Fitting a nanobody to TK0644

An exposed strand edge needs hydrogen-bond partners, while a helix that mixes hydrophobic and acidic side chains needs cover that does not strand its charges. This site on TK0644, an uncharacterized Thermococcus kodakarensis protein, poses both problems side by side.

Target: MESEGRRVVHIGLPELTEEQIIEVGELAQRVVIKHVFDALNRSDVKDIEVTTRINRGETLDLELEVYLEVPVFVKVDVERLIDEAVEKAYAAVEKKLREIANEGQDKA

Starting nanobody: DVQLVESGGGLVQPGGSLRLSCAASGFTINSYTMGWFRQAPGKEREFIGSIFKGENLYFYAVSEKGRFTISRDNSKNTLYLQMNSLRPEDTAVYYCAARDDGGWYIDFDYWGQGTLVTVSS

Numbering is sequential along each chain, not by an antibody scheme, and residues belong to the binder unless marked as the target's. Every structure and every effect on binding here comes from computation, not experiment. Each step mutates the reference, the best design so far. Initially, Asn56, Tyr58 and Tyr60 pair through their backbones with the target strand, while Phe59 lies between strand and helix.

Step 1. Q: Do p.Lys53Pro, p.Leu57Ile, p.Phe59Met and p.Gly103Ser make the association less stable?

A: Yes, predicted stability falls, and the reference stays. Ile57 adds target Gln29, Met59 trades target Ile21 for target Glu26, and positions 53 and 103 make no lasting contact. These shifts do not explain the loss.

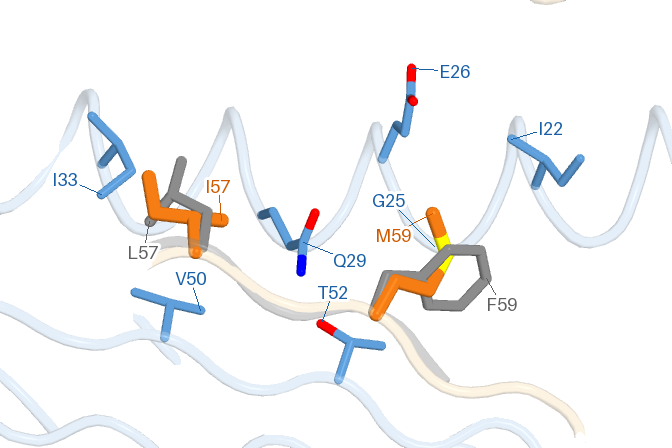
Mutations p.Phe59Met and p.Leu57Ile near target Ile22, Glu26 and Gln29, with old side chains gray, new ones orange and target residues blue. In every panel, a dashed line is a polar contact in that particular model; the description keeps to bonds found in a majority of the models.

Step 2. Q: How would you describe the impact of p.Phe52Gln, p.Lys53Pro, p.Leu57Ile and p.Phe59Met on binding?

A: Slightly positive, as modelled, and this becomes the reference. Gln52 hydrogen-bonds to target Glu26, where Phe52 had no steady partner. An amide suits a carboxylate and plausibly helps, but this variant also differs from step 1 in retaining Gly103.

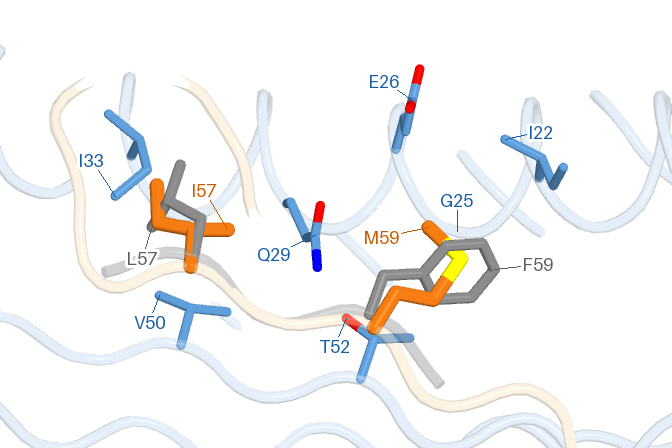
Mutations p.Phe59Met and p.Leu57Ile beside target Gly25, Ile33 and Val50.

Step 3. Q: Does the variant with p.Gln52Phe, p.Glu55Leu, p.Met59Phe and p.Ile106Thr improve binding?

A: No, a regression is predicted. Phe52 and Leu55 reach target Ile33 and Phe37, but surrender a hydrogen bond to target Glu26 and a salt bridge to target Arg42. Thr106 also loses the helix. The new packing apparently cannot repay these losses.

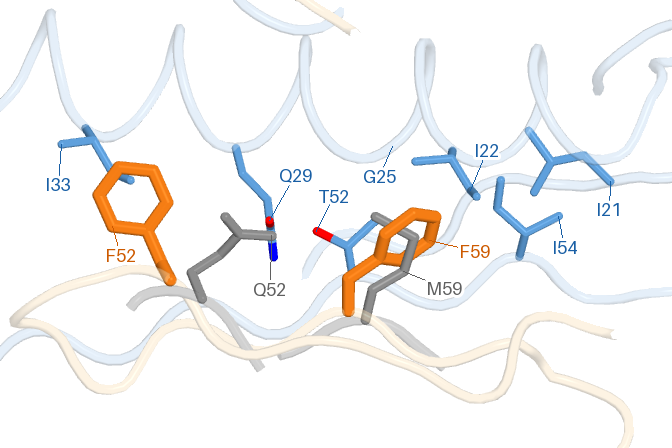
Mutations p.Met59Phe and p.Gln52Phe near target Ile21, Gln29 and Ile33.

Step 4. Q: Do p.Ile57Tyr and p.Tyr58Thr destabilize the complex?

A: Yes, computed stability drops. Tyr57 exchanges target Gln29 for target Ile48. Thr58 keeps the strand pairing but hydrogen-bonds to target Thr51 instead of packing against it. Either extra bulk at 57 or the missing ring at 58 could be responsible.

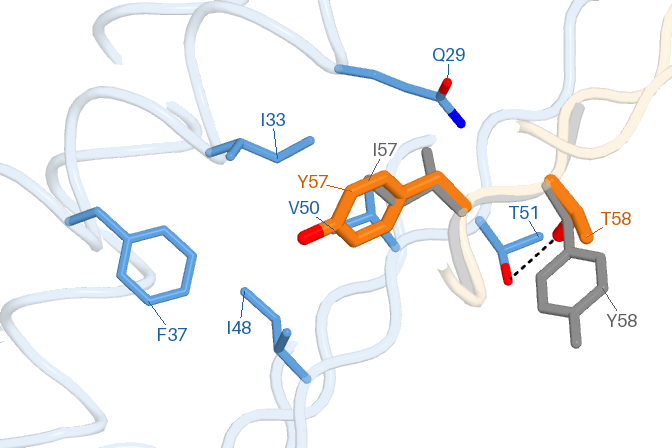
Mutations p.Tyr58Thr and p.Ile57Tyr near target Gln29, Ile48 and Thr51.

Step 5. Q: What impact do p.Glu55Met, p.Trp104Tyr, p.Tyr105Phe and p.Phe108Asp have?

A: A positive one is predicted, and all four enter the reference. Met55 swaps the salt bridge to target Arg42 for hydrophobic contact with target Ile33 and Phe37. Unlike tryptophan, Tyr104 meets target Glu19 and Glu23, hydrogen-bonding to the latter. Asp107 no longer sits near the like-charged target Glu19. Any of these may help; residues 105 and 108 hold no steady contact.

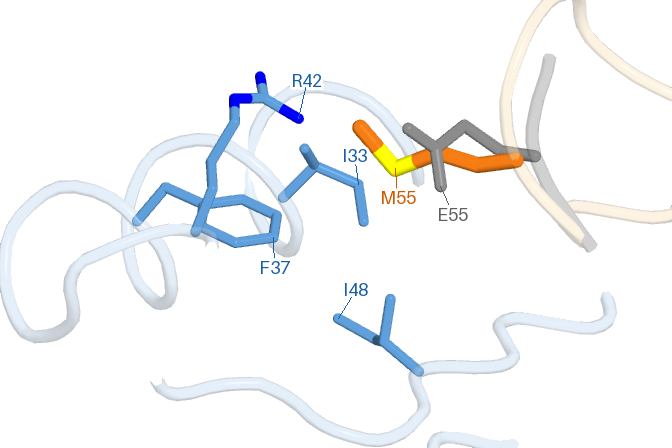
Mutation p.Glu55Met among target Ile33, Phe37 and Arg42.

Step 6. Q: Are p.Ile57Tyr, p.Tyr58Arg, p.Met59Asn and p.Tyr104Met an improvement?

A: No, predicted binding is far worse. The binder cannot be placed reliably, so its new contacts are unknown. Polar asparagine may be ill suited to the space beside target Ile22 and Ile54.

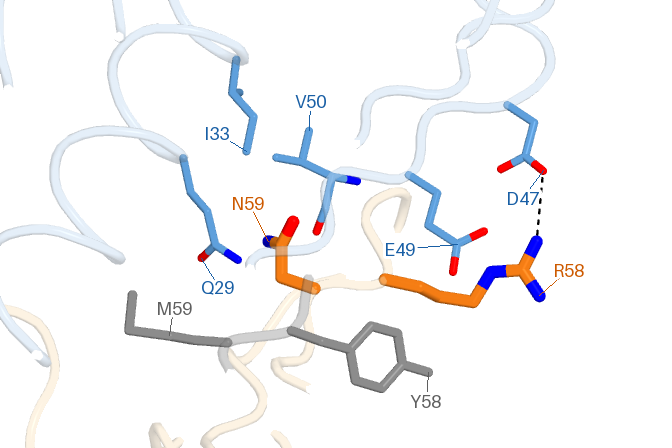
Mutations p.Tyr58Arg and p.Met59Asn near target Glu49 and Val50, with the old binder overlaid on the new pose.

Step 7. Q: Do p.Gln52His and p.Met59Tyr make the association less stable?

A: Yes, much less in the model. His52 loses the bond to target Glu26. Tyr59 also leaves that residue and hydrogen-bonds to the backbone of target Ile21. Residues 57 and 58 lose some strand packing, suggesting a disturbed fit.

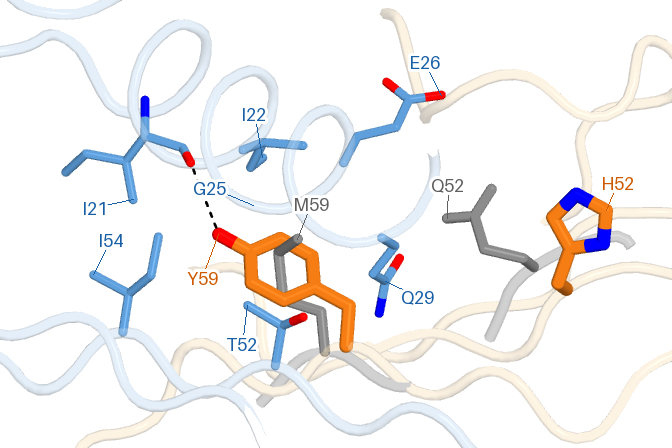
Mutations p.Met59Tyr and p.Gln52His near target Ile21, Gly25 and Glu26.

Step 8. Q: How do p.Ile57Leu, p.Tyr58Lys, p.Tyr104Asn and p.Ile106Asn affect binding?

A: Negligibly, by prediction, so the reference stands. Lys58 loses packing against target Glu49 and Thr51 but preserves the backbone bonds, while Asn104 hydrogen-bonds to target Glu19 instead of target Glu23. Neither tyrosine seems indispensable, though gains and losses may cancel.

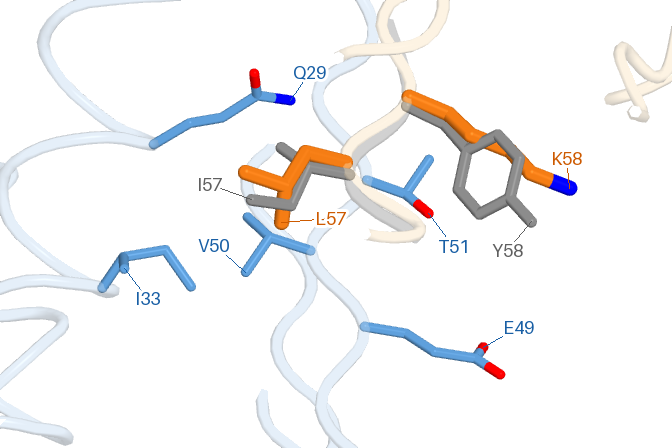
Mutations p.Tyr58Lys and p.Ile57Leu beside target Ile33, Glu49 and Thr51.

Step 9. Q: Does combining p.Gln52Ser, p.Met55Leu, p.Met59Phe and p.Asp100Ser improve binding?

A: No, a large regression is computed. Ser52 loses target Glu26, probably for lack of reach, and Leu55 loses target Ile33 and Phe37. Phe59 adds target Ile21 and Thr52 without rescuing the design.

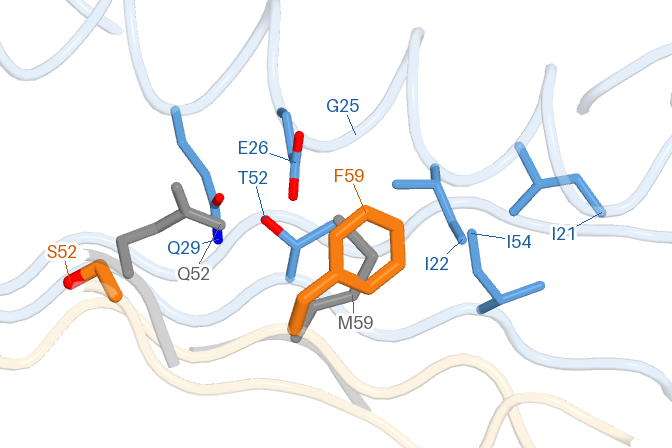
Mutations p.Met59Phe and p.Gln52Ser near target Ile21, Glu26 and Thr52.

Step 10. Q: Do p.Gln52Pro and p.Met59Phe destabilize the complex?

A: Yes, predicted stability falls sharply. Proline cannot donate a hydrogen bond to target Glu26. Phe59 retains methionine's partners, but Asn56 loses its backbone pairing with target Val50, so one or both mutations may distort the strand.

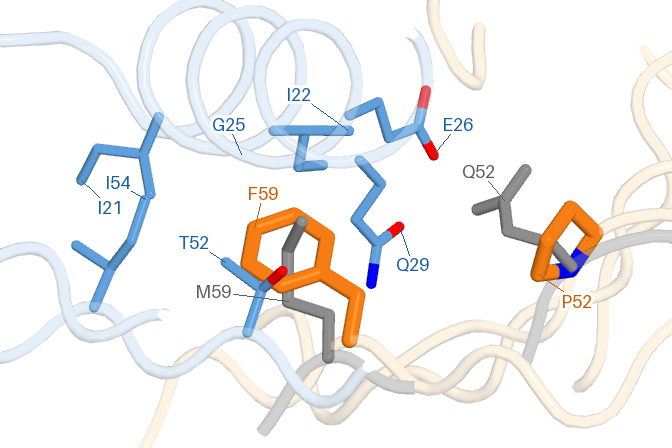
Mutations p.Met59Phe and p.Gln52Pro beside target Ile22, Gly25 and Glu26.

Step 11. Q: What is the impact of p.Met55Val, p.Ile57His, p.Tyr58His and p.Met59Trp?

A: Strongly negative, as modelled. No trustworthy arrangement emerges, leaving the cause uncertain. Tryptophan may crowd the helix at target Gly25, and histidine may cover target Ile33 and Val50 less well than Ile57 does.

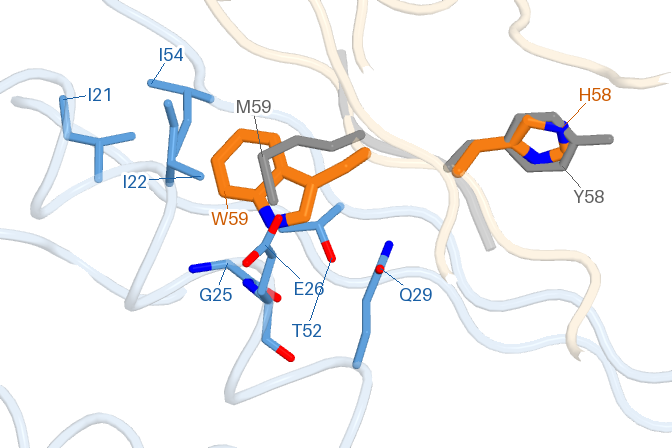
Mutations p.Met59Trp and p.Tyr58His near target Gly25, Gln29 and Thr52.

Step 12. Q: Do p.Asp100Thr and p.Gly103Ser represent an improvement?

A: Yes, a slight one is predicted, and both join the reference. Ser103 grazes target Ile22 and Glu26, while position 100 has no steady contact before or after. Contacts explain little here, though shedding a negative charge may suit the acidic helix.

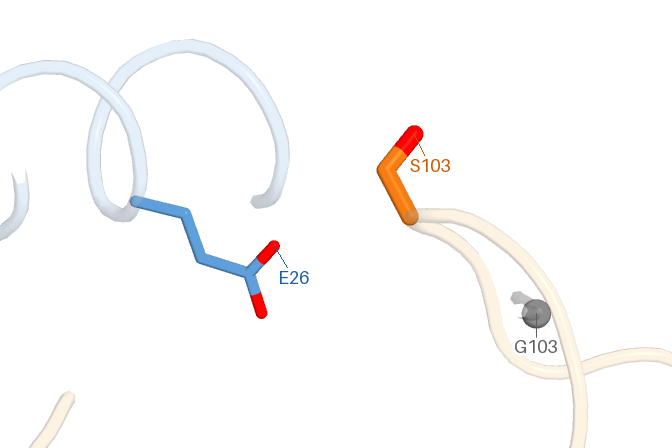
Mutation p.Gly103Ser near target Glu26, with the old binder overlaid on the new pose.

Step 13. Q: Do p.Asn56Tyr, p.Ile57Met, p.Tyr58Thr and p.Tyr104Asn make the association less stable?

A: Yes, according to the prediction. Positions 56 and 57 keep their partners, and Asn104 bonds to target Glu19. Thr58 replaces packing against target Glu49 and Thr51 with a hydrogen bond to the latter. As in step 4, that may be a poor trade, although it is not isolated.

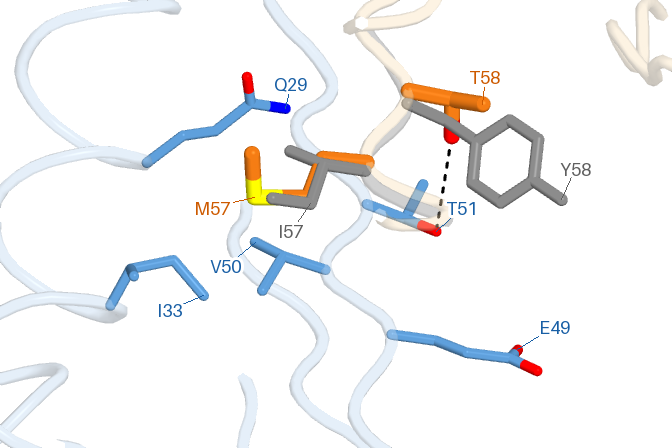
Mutations p.Tyr58Thr and p.Ile57Met beside target Ile33, Glu49 and Thr51.

Step 14. Q: How would you describe the impact of p.Gln52Ala, p.Tyr58Phe, p.Met59Phe and p.Ser103Arg?

A: Negative, in the model. Phe58 reproduces tyrosine's contacts, and Arg103 gains a salt bridge to target Glu23. However, Ala52 and Phe59 both lose target Glu26, which may outweigh the new charge pair.

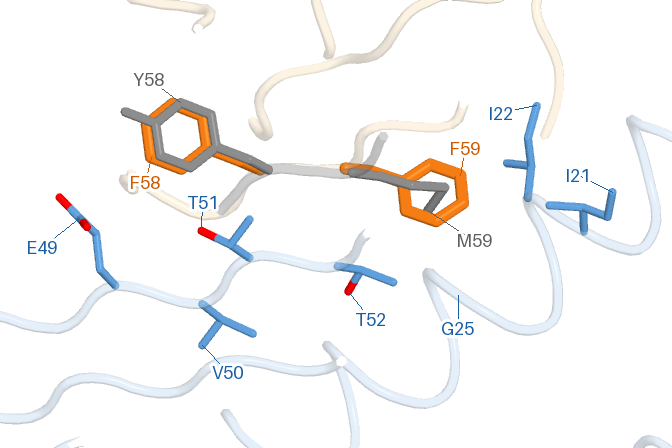
Mutations p.Met59Phe and p.Tyr58Phe near target Ile22, Glu49 and Thr51.

Step 15. Q: Does the variant with p.Met55Ile, p.Ile57Val, p.Ser103Thr and p.Tyr104Arg improve binding?

A: No, a regression is expected. Ile55 leaves target Phe37 for target Ile33 and Ile48, and Thr103 only brushes target Glu26. Val57 keeps its partners with less bulk, and Arg104 meets target Glu19 without a salt bridge. Looser packing is a possible cause.

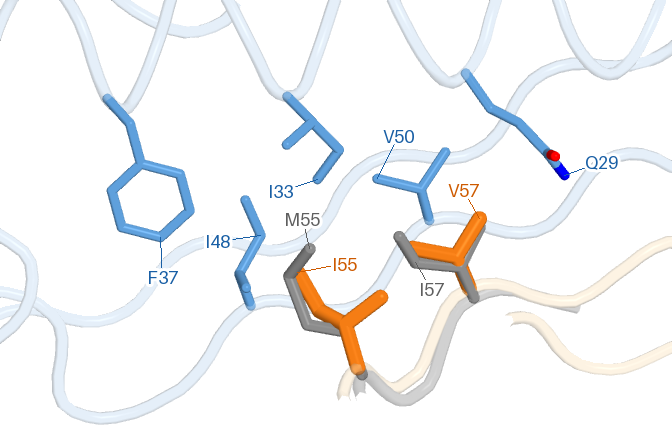
Mutations p.Ile57Val and p.Met55Ile among target Ile33, Phe37 and Ile48.

Step 16. Q: Do p.Gln52Ser, p.Met55Leu, p.Met59Phe and p.Ser103Lys destabilize the complex?

A: Yes, computed stability is far lower. As in step 9, Ser52 loses target Glu26 and Leu55 loses target Phe37. Lys103 also lands near target Arg30, where repulsion may add to the cost.

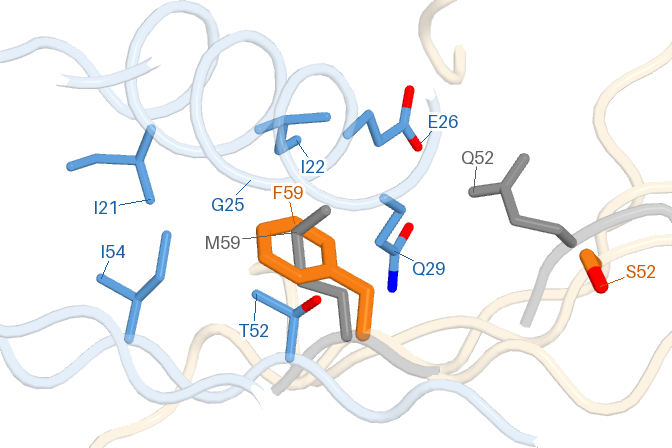
Mutations p.Met59Phe and p.Gln52Ser beside target Gly25, Glu26 and Ile54.

Step 17. Q: What impact do p.Gln52Phe, p.Ile57Leu, p.Met59Phe and p.Tyr104Trp have?

A: A negative one is predicted. Restoring these starting residues separates positions 52 and 59 from target Glu26 and position 57 from target Gln29. Trp104 shifts from target Glu19 to target Ile22. Larger rings apparently do not replace the lost contacts.

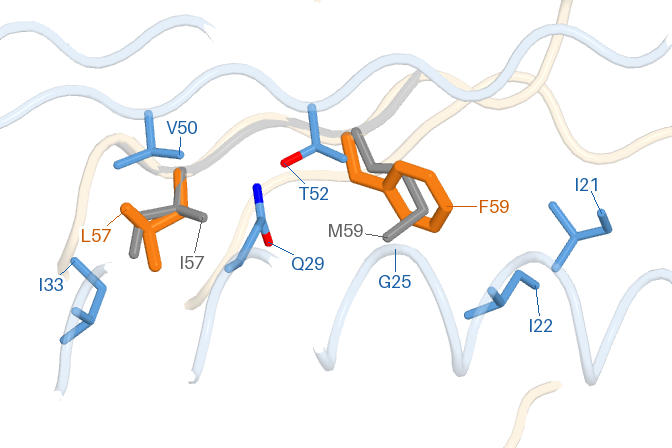
Mutations p.Met59Phe and p.Ile57Leu near target Ile22, Gln29 and Val50.

Step 18. Q: Are p.Ile57Thr, p.Met59Ser, p.Arg99Asn and p.Tyr104His an improvement?

A: No, predicted binding is much worse, and the binder's placement is unreliable. Plausible causes are small polar groups replacing hydrophobic ones at 57 and 59, and removal of the salt bridge between Arg99 and target Glu26.

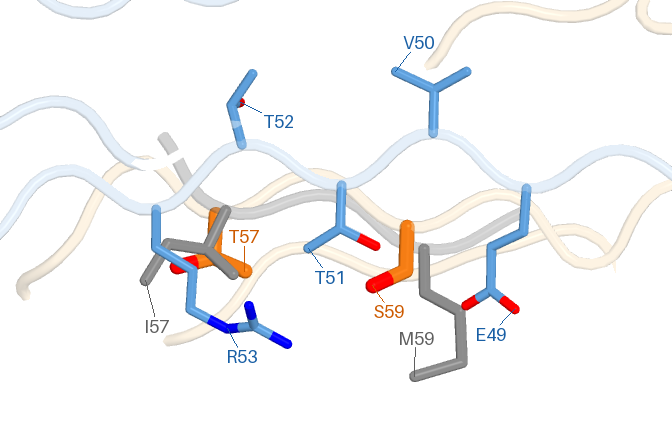
Mutations p.Met59Ser and p.Ile57Thr near target Val50 and Thr52, with the old binder overlaid on the new pose.

The best design is the reference from step 12, which carries the mutations of steps 2, 5 and 12. It is predicted to bind far better than the start, with a confidently modelled interface.

Final nanobody: DVQLVESGGGLVQPGGSLRLSCAASGFTINSYTMGWFRQAPGKEREFIGSIQPGMNIYMYAVSEKGRFTISRDNSKNTLYLQMNSLRPEDTAVYYCAARTDGSYFIDDDYWGQGTLVTVSS

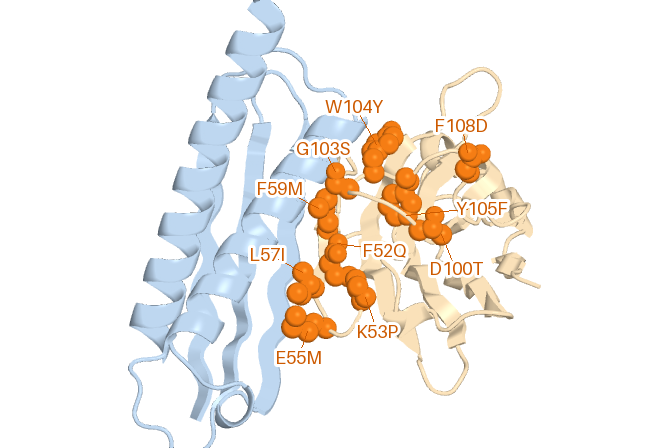
The final complex, with the target pale blue, the binder pale orange and side chains that differ from the start as orange spheres.

The predictions favor a binder that extends the target's sheet, with the backbones of residues 56, 58 and 60 pairing with target Val50, Thr52 and Ile54. Hydrophobic side chains complete the fit: Phe47 against target Ile22, Met55 reaching target Phe37, Ile57 over target Ile33 and Val50, and flexible Met59 beside target Gly25. Target Glu26 is best served by polar partners, a hydrogen bond from Gln52 and a salt bridge from Arg99. Gln52 and Met59 are favored as a pair, since every replacement of the glutamine also changes the methionine. Tyr58 and Tyr104 add packing but appear more negotiable.

Although combined mutations leave individual blame uncertain, the predictions argue against losing the amide at 52, putting rings or small polar groups at 57 or 59, using branched side chains at 55 or threonine at 58, and placing like charges beside target Glu19 or Arg30.